Interviewer: One residue stands out at this site: a tryptophan on a target helix, with an arginine one turn further along. Around them lie strands and a loop with a tyrosine and two prolines. The target is a DUF1795 domain-containing protein from Polyangiaceae, and the binder is a 70-residue minibinder. Here are the two chains.
Target: MMRLNLDGYSLDLPPDWSGLEDVTYSDPSTLPPVALAAEGGTGRLMVAEMLFDDDDDEQPGSEPAELEALARAWGKRRRLEPLELGTHKRPDGVVATATYLVRGCFVQVWFLSNGDRVVQASYVCPWDERDDEEADREAIVRSLRWS
Starting binder: MRYKKVSDEELEELVREMKKILAEISKKIKKLEEKGKRSEEEEKELKRLEYEKEAREVMFEEQHGVSLFD

Folding the sequences together gives this model.
């Protein structure tokens, strides 16, 4: 396991996972993402802190239902319903996660909150290969620690 | 620098290049589909190309917060 330190949180990566270089992005709703992939794998995990207007009621607190709303909104913007949806509490916050079928791809999203900040993670791979890296992506997201 | 935020103009160029890549994959798919009879290896390649095209679309759209084919 290698611990990847980011601005305000960290992740544990399995041995064959690493950060991709020279990744471009243009989504104004997040801080710069990190893109992670396993050598020889087919999926990509993107992790980014979300940005909210301080004067806006859009930022979720620490309630599971507020994070669930973000996970559902991800699909609603794409006219999709989640295939699976769940929330759970962590010692340091709350997580919501959802899975989607997007044009033949498996997509899983997570929204992790410590009550103050929110991190979005998204994993994309071909649908037929969705089980191949399940243990790895779950372990990476579960390892998130706020600094 | 691991990550680079791109301007609207740069994003338009990235979209054009991605559409070009997707068009080349589509051309390979069409060639295989038109054959009428495909070997087991050709069926596997067709499936791989279809997944590659869709994965590139979804990853690009998620990475950049855009729709390629709205």
């Amino acid at each position: 396991m290698m611990r990847l330190n980011l601005d305000g949180y960290s992740l544990d990566l399995p041995p064959d996972w690493s950060g991709l270089e020279d990744v471009t992005y243009s989504d104004p709703s997040t801080l710069p993402p990190v893109a992670l992939a396993a050598e020889g794998g087919t999926g990509r995990l993107m992790v980014a802190e979300m940005l909210f207007d301080d004067d806006d009621d859009e930022q979720p607190g620490s309630e599971p239902a507020e994070l669930e709303a973000l996970a559902r909104a991800w699909g609603k913007r794409r006219r999709l319903e989640p295939l699976e949806l769940g929330t759970h509490k962590r010692p340091d916050g709350v997580v919501a996660t959802a899975t989607y079928l997007v044009r033949g791809c498996f997509v899983q999203v997570w929204f992790l909150s410590n009550g103050d900040r929110v991190v979005q993670a998204s994993y994309v791979c071909p649908w037929d290969e969705r089980d191949d890296e399940e243990a790895d992506r779950e372990a990476i997201v579960r390892s998130l620690r706020w600094s | 620098m691991r990550y680079k935020k791109v301007s609207d103009e740069e994003l338009e160029e990235l979209v054009r290049e991605m559409k070009k890549i997707l068009a080349e994959i589509s051309k390979k798919i069409k060639k295989l589909e038109e054959k009428g009879k495909r070997s087991e290896e050709e069926e596997k390649e067709l499936k791989r190309l279809e997944y590659e095209k869709e994965a590139r679309e979804v990853m690009f759209e998620e990475q950049h917060g855009v729709s390629l084919f709205d």

Designer: The tryptophan is W74 and the arginine is R78. The loop carries Y25, P32 and P33. Structures and binding outcomes here all come from a prediction model, and no assay has measured any of them, so whether any design really binds is unknown. The starting binder has no pose the model trusts.

Interviewer: Take Y3S first, in the binder's N-terminal loop. Does this variant outperform the starting design at binding?

Designer: Yes, it is predicted to outperform it, and S3 carries forward. Y3 has no reliable placement to compare with. In the new model, S3 sits against the target's Y25, P32 and P33, and its side chain hydrogen-bonds to the backbone of P33. A small polar side chain plausibly suits this spot, where a bulky one would need more room.

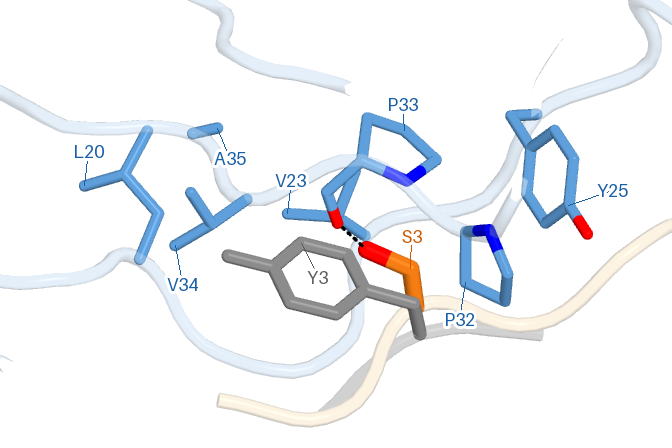
Close-up of Y3S, with the old side chain in gray, the new one in orange and the target's residues, including Y25, P32 and P33, in blue. Throughout, dashed lines are the polar contacts of just the one model drawn; the text follows the consensus of the predictions, so the two can differ.

Interviewer: Next, K4Q + E62K, one change in the same loop and one on helix 2. Do they weaken or strengthen binding to the target?

Designer: They weaken it by a wide margin in the predictions, so the working design stays put. Before the changes, K4 pairs backbone to backbone with the target's V23 and Y25. E62 forms a salt bridge with R44 and both hydrogen-bonds to and packs against S122. The variant has no trustworthy pose. Lysine at 62 would put a positive charge where a negative one faces R44, a likely problem, though the pair doesn't show which change does the harm.

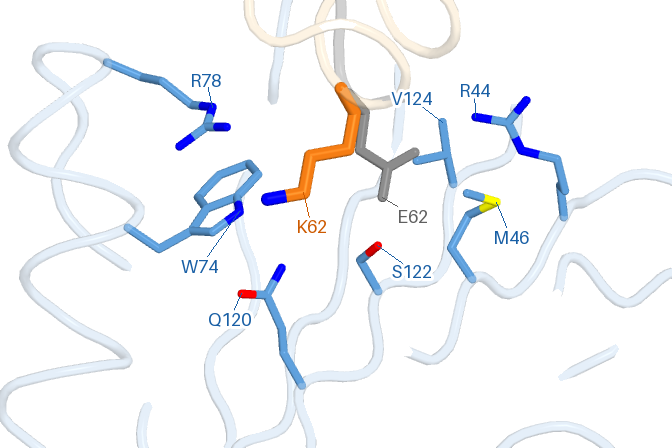
Close-up of E62K, laid onto the earlier design's pose, near the target's R44, W74, R78 and S122.

Interviewer: E54P is also on helix 2. Does it reduce binding to the target?

Designer: No, it is predicted to increase it, and P54 joins the working design. The contacts don't explain why. E54 only grazes the target's R103, G104 and C105, and P54 grazes R103 and C105. Elsewhere, the binder's Y51 now packs against D128 and hydrogen-bonds to it, and M59 reaches G43. Proline is usually a poor fit within a helix, so this result is no general rule.

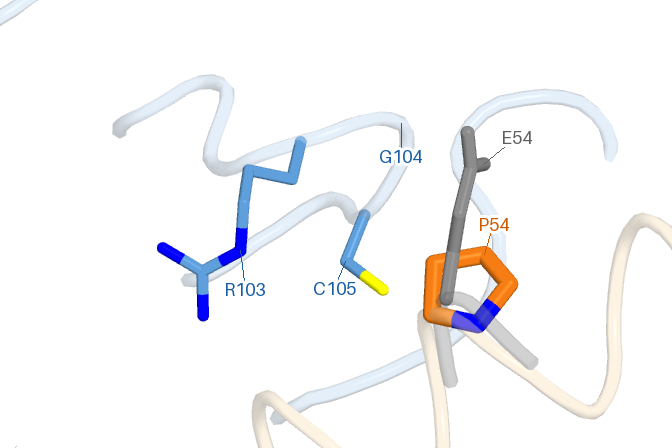
Close-up of E54P beside the target's R103, G104 and C105.

Interviewer: Now V58W + M59E, neighbours on helix 2. Does this variant outperform the working design at binding?

Designer: No, it is predicted to fall far behind, and both changes are dropped. V58 nestles against the target's V102, C105 and V124. W58 touches W74, V102, V107 and V124 instead. M59 packs on G43, R44 and V124, while E59 gives up G43 and gains a salt bridge with R44. Y51 loses D128, and L11 loses S26. Tryptophan may simply be too large for valine's place, but the two changes aren't separated.

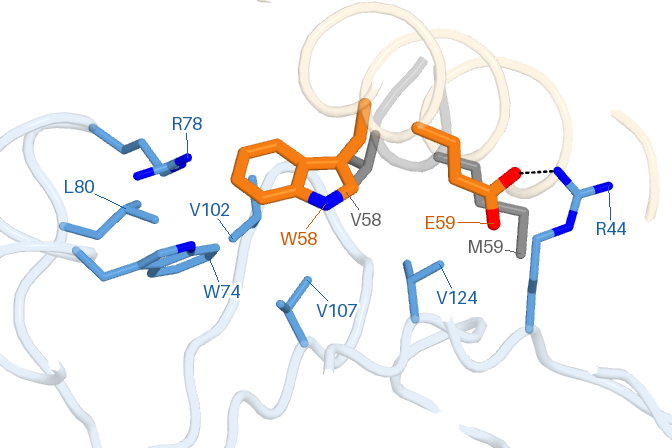
Close-up of V58W + M59E, with the target's R44, W74, V102 and V124 among the residues drawn.

Interviewer: Y51D swaps an aromatic residue on helix 2 for an acid. Does it weaken or strengthen binding?

Designer: It strengthens it, by prediction, so D51 is kept. That is hard to read from the position itself. Y51 packs on the target's P126 and D128 and hydrogen-bonds to D128. D51 keeps only P126 and lies near E129, which has the same charge. Meanwhile the binder's K47 forms a salt bridge with D128, V6 packs on S26, and the backbone of H64 hydrogen-bonds to S26. M59 loses a backbone hydrogen bond to R44. Those shifts accompany the gain without proving its cause.

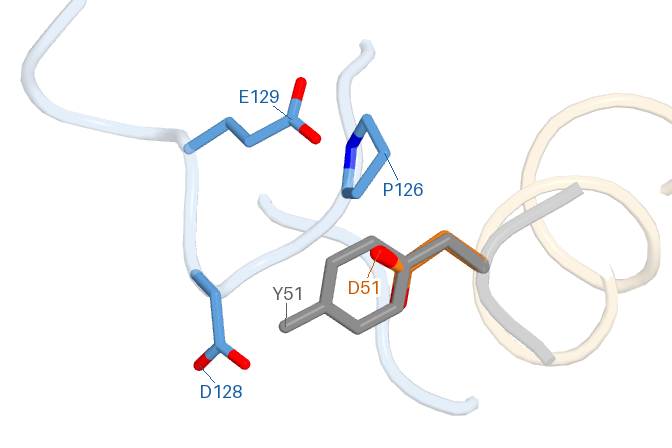
Close-up of Y51D near the target's P126, D128 and E129.

Interviewer: P54N + A55F alters two adjacent helix 2 positions. Does it reduce binding to the target?

Designer: No, the model expects binding to increase, and both changes enter the working design. N54 still only brushes the target, at R103, G104 and C105. A55 has just a light touch on C105, whereas F55 packs against V124 and C125. M59 shifts from G43 to M46, and E62 no longer packs on M46. The larger nonpolar surface of phenylalanine is a plausible source of the gain, but N54 arrives with it, so the credit stays shared.

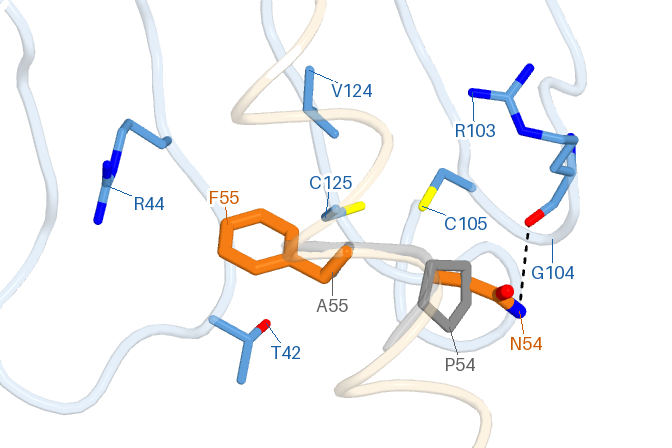
Close-up of P54N + A55F, with the target's R103, C105, V124 and C125 among the residues drawn.

Interviewer: V58L keeps position 58 nonpolar and makes it slightly larger. Does this variant outperform the working design?

Designer: No, it is predicted to underperform badly, and V58 stays. Valine touches the target's V102, R103, C105 and V124, and leucine keeps all but R103. The bigger loss is nearby: E62 gives up its hydrogen bonds to W74, Q120 and S122. H64 gains one to the backbone of S26. The likely reading is that even a modest increase in size disturbs this tightly packed stretch.

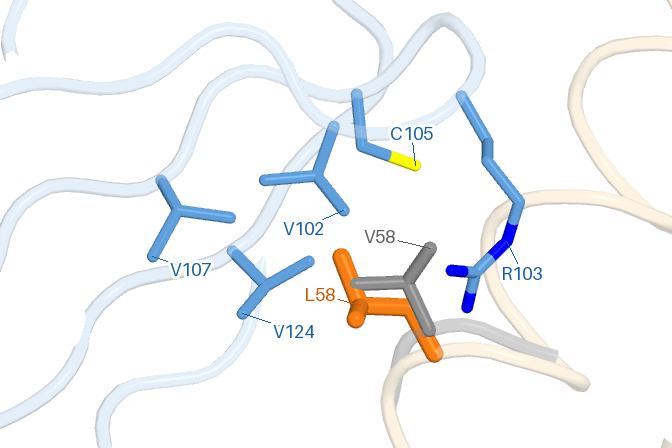
Close-up of V58L against the target's V102, R103, C105 and V124.

Interviewer: L11V shortens a nonpolar side chain on helix 1. Does it weaken or strengthen binding?

Designer: It weakens it sharply in the predictions, so L11 stays. Leucine packs on the target's S26, and the shorter valine hardly reaches it. The binder's Q63 picks up V23. Lost reach probably matters, yet one small contact seems too little to account for so large a drop.

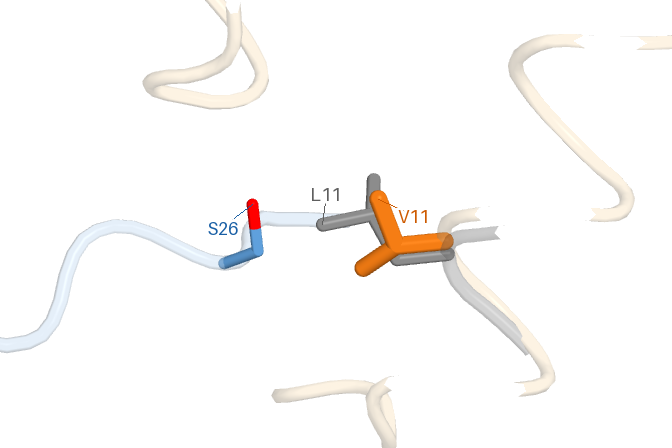
Close-up of L11V beside the target's S26.

Interviewer: N54W + F55M returns to the adjacent pair on helix 2. Does it reduce binding?

Designer: Yes, it is predicted to reduce it, so N54 and F55 remain. The contacts point the other way. W54 packs on the target's R103 and G104, where N54 only brushes past. M55 touches C105, V124, C125 and P126, against V124 and C125 for F55. Q63 also gains a hydrogen bond to R44, while M59 loses M46. More contact here doesn't mean a better prediction, and the pair leaves each change's share unknown.

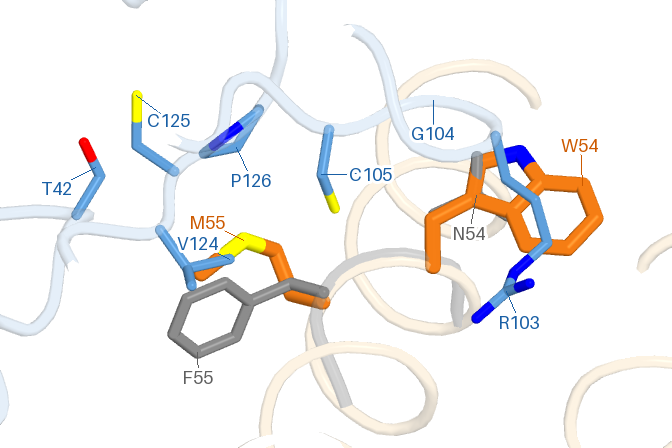
Close-up of N54W + F55M, with the target's R103, G104, V124 and C125 among the residues drawn.

Interviewer: K47V removes a positive charge from helix 2. Does this variant outperform the working design?

Designer: No, the two are predicted to perform alike, and K47 stays. Lysine packs on the target's D128 and forms a salt bridge with it. Valine has no steady contact with the target, while H64 gains packing on S26. The salt bridge seems to add little to the prediction.

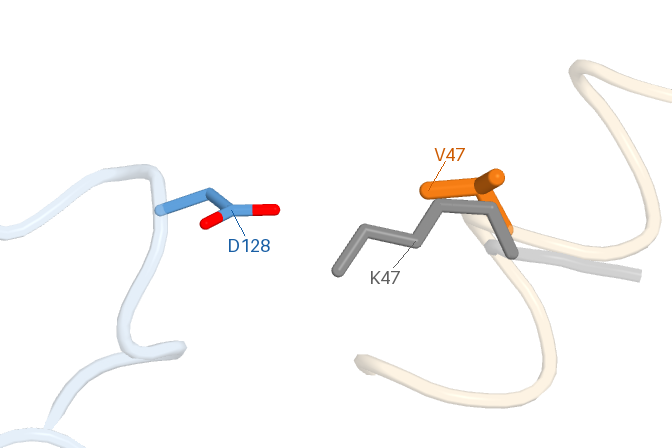
Close-up of K47V near the target's D128.

Interviewer: V6F puts an aromatic ring in the N-terminal loop. Does it weaken or strengthen binding?

Designer: It weakens it, according to the model, so V6 is retained. Both residues pack on the target's T24 and pair backbone to backbone with Y25. The backbone of R2 gains hydrogen bonds with D22 and V23, and Q63 gains one to T24, but S3 loses P33. The extra bulk probably costs more than it brings, as the ring finds no new partner.

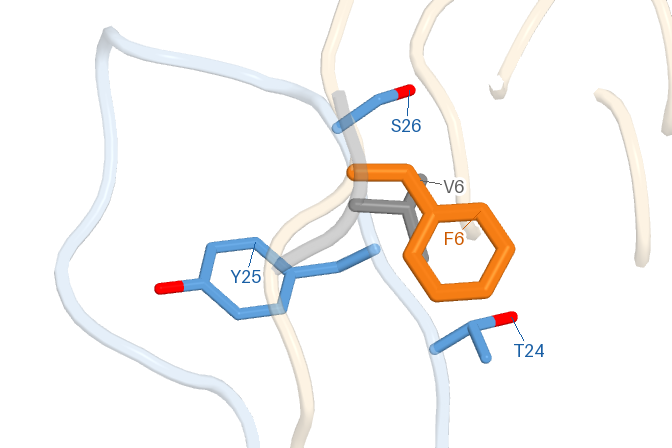
Close-up of V6F with the target's T24, Y25 and S26.

Interviewer: R2M removes a charge near the start of the chain. Does it reduce binding?

Designer: No, binding is predicted to hold, with R2 left in place. Either side chain makes only slight contact with the target's V23. With so little at stake, losing the charge plausibly changes nothing.

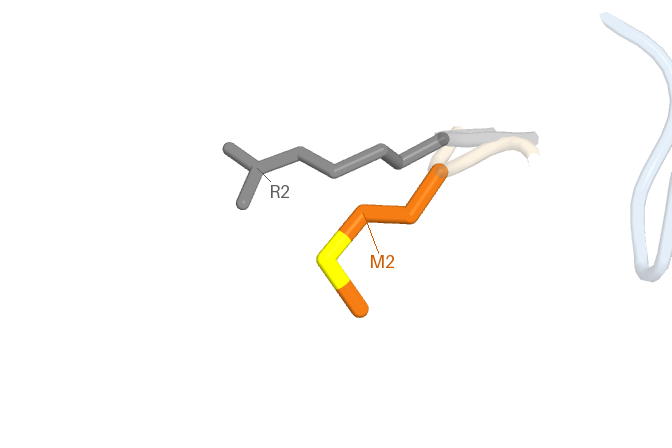
Close-up of R2M, with no target residue close enough to be drawn.

Interviewer: K4W changes a loop residue that pairs through its backbone. Does this variant outperform the working design?

Designer: No, they are predicted to be level, and K4 stays. W4 keeps the backbone pairing with the target's V23 and Y25 and adds packing on D22 and T24. R2 gains backbone pairing with D22 and V23, while S3 loses Y25. The backbone pairing survives the swap, which may be why the side chain matters little.

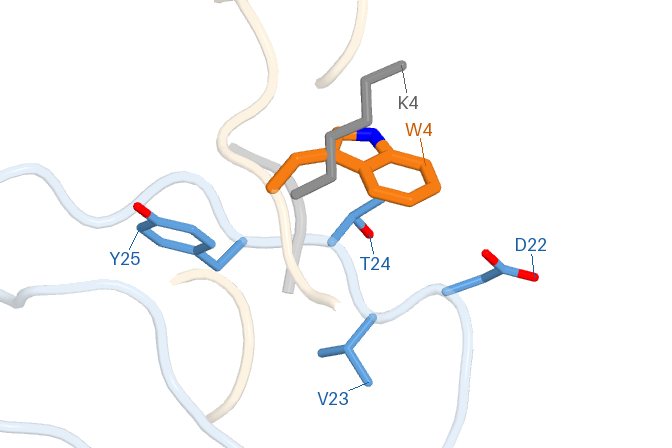
Close-up of K4W beside the target's D22, V23, T24 and Y25.

Interviewer: S3Y puts the original tyrosine back. Does it weaken or strengthen binding?

Designer: It weakens it in the predictions, so S3 remains. Serine packs on the target's V23, Y25 and P33 and hydrogen-bonds to the backbone of P33. Tyrosine reaches V34 but loses Y25 and that hydrogen bond, even as R2 gains backbone pairing with D22 and V23. This again fits a preference for something small and polar.

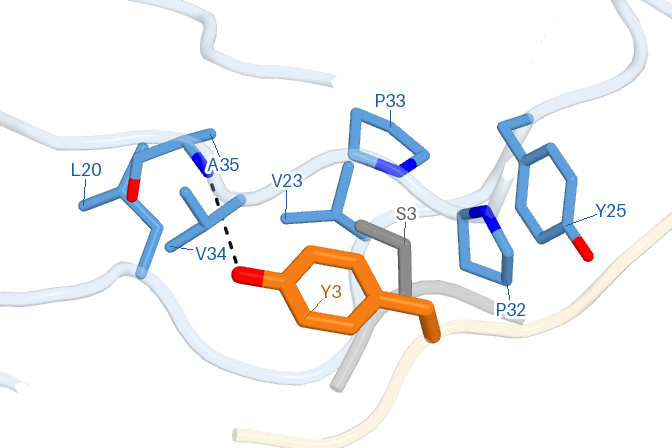
Close-up of S3Y, with the target's V23, Y25, P33 and V34 among the residues drawn.

Interviewer: L11Q + E62Q places a glutamine on each helix. Does it reduce binding?

Designer: Yes, a reduction is predicted, and neither change is kept. Q11 still packs on the target's S26 and adds a hydrogen bond to it. E62 hydrogen-bonds to W74, Q120 and S122, packs on W74 and S122, and forms a salt bridge with R78. Q62 keeps only the hydrogen bond to S122. Q63 gains bonds to S26 and R44. The lost charge at 62 is a likely factor, but this variant can't isolate it.

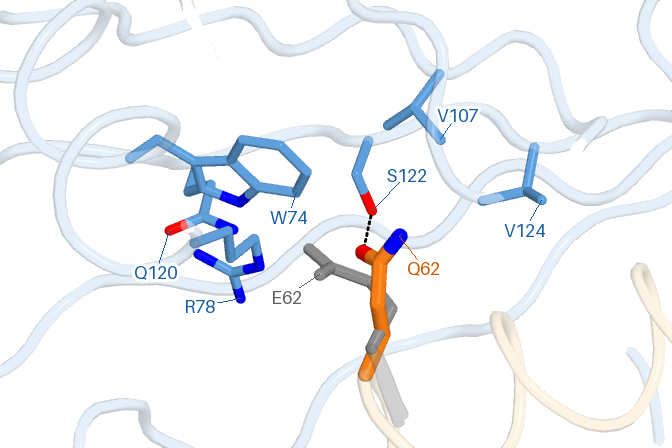
Close-up of E62Q from the L11Q + E62Q variant, with the target's W74, R78, Q120 and S122 among the residues drawn.

Interviewer: Then E62Q alone. Does this variant outperform the working design?

Designer: No, it is predicted to underperform, so E62 stays. Q62 still packs on the target's W74 and hydrogen-bonds to S122, but loses Q120 and the salt bridge with R78. New hydrogen bonds from S3 to P33 and from Q63 to S26 and R44 don't make up for it. Glutamine is close to glutamate in size but has no charge, so the charge itself probably matters. L11Q's own effect remains unknown.

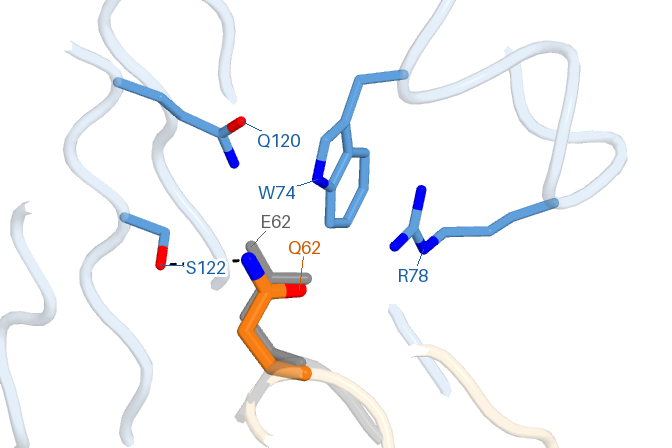
Close-up of E62Q with the target's W74, R78, Q120 and S122.

Interviewer: V6I is a small enlargement at position 6. Does it weaken or strengthen binding?

Designer: Neither; predicted binding is steady, and V6 stays. Isoleucine keeps the packing on the target's T24 and the backbone pairing with Y25. It is nonpolar and only slightly larger, so the spot plausibly accepts it.

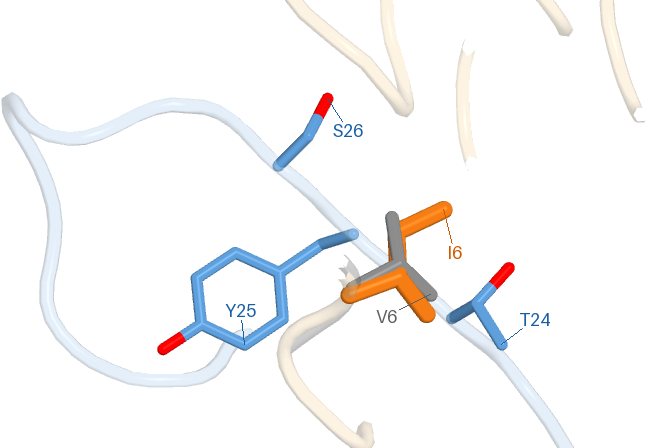
Close-up of V6I with the target's T24, Y25 and S26.

Interviewer: Which design stands at the end?

Designer: The one carrying Y3S + Y51D + E54N + A55F relative to the start. It is predicted to be far better than the starting design, with a confident pose.
Final binder: MRSKKVSDEELEELVREMKKILAEISKKIKKLEEKGKRSEEEEKELKRLEDEKNFREVMFEEQHGVSLFD

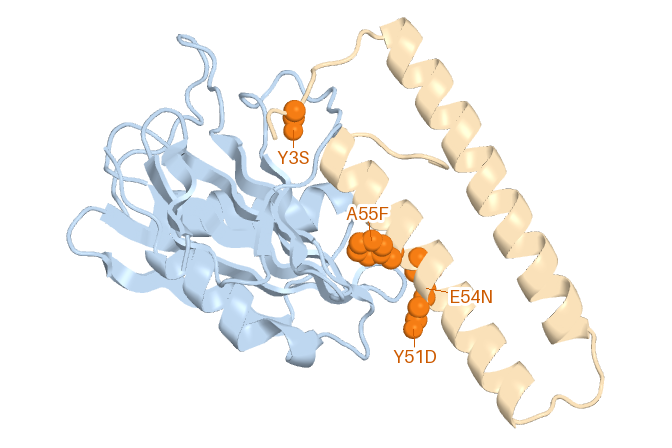
The whole final complex, with the target in pale blue, the binder in pale orange and the side chains that differ from the start as orange spheres.

Interviewer: So what does this target want from a binder?

Designer: The predictions favor an acid at 62, facing W74, R78, Q120 and S122. Removing its charge lowers the prediction, and the pair that reverses it does far worse. They favor valine at 58, since leucine does much worse and tryptophan appears only in a failing pair. At 11, leucine beats valine, for reasons the contacts only partly show.

In the N-terminal loop, the backbone pairing with V23 and Y25 is worth keeping. Position 3 favors small, polar serine over tyrosine, and position 6 accepts valine or isoleucine but not phenylalanine. Phenylalanine at 55 looks useful against V124 and C125, though it is only ever tested alongside a change at 54. Aspartate at 51 is favored over tyrosine without a clear reason.

Positions 2 and 47 tolerate losing their charge, and 4 tolerates tryptophan. What to avoid is a positive charge at 62, extra bulk at 3, 6 or 58, and the assumption that more contacts mean a better predicted binder.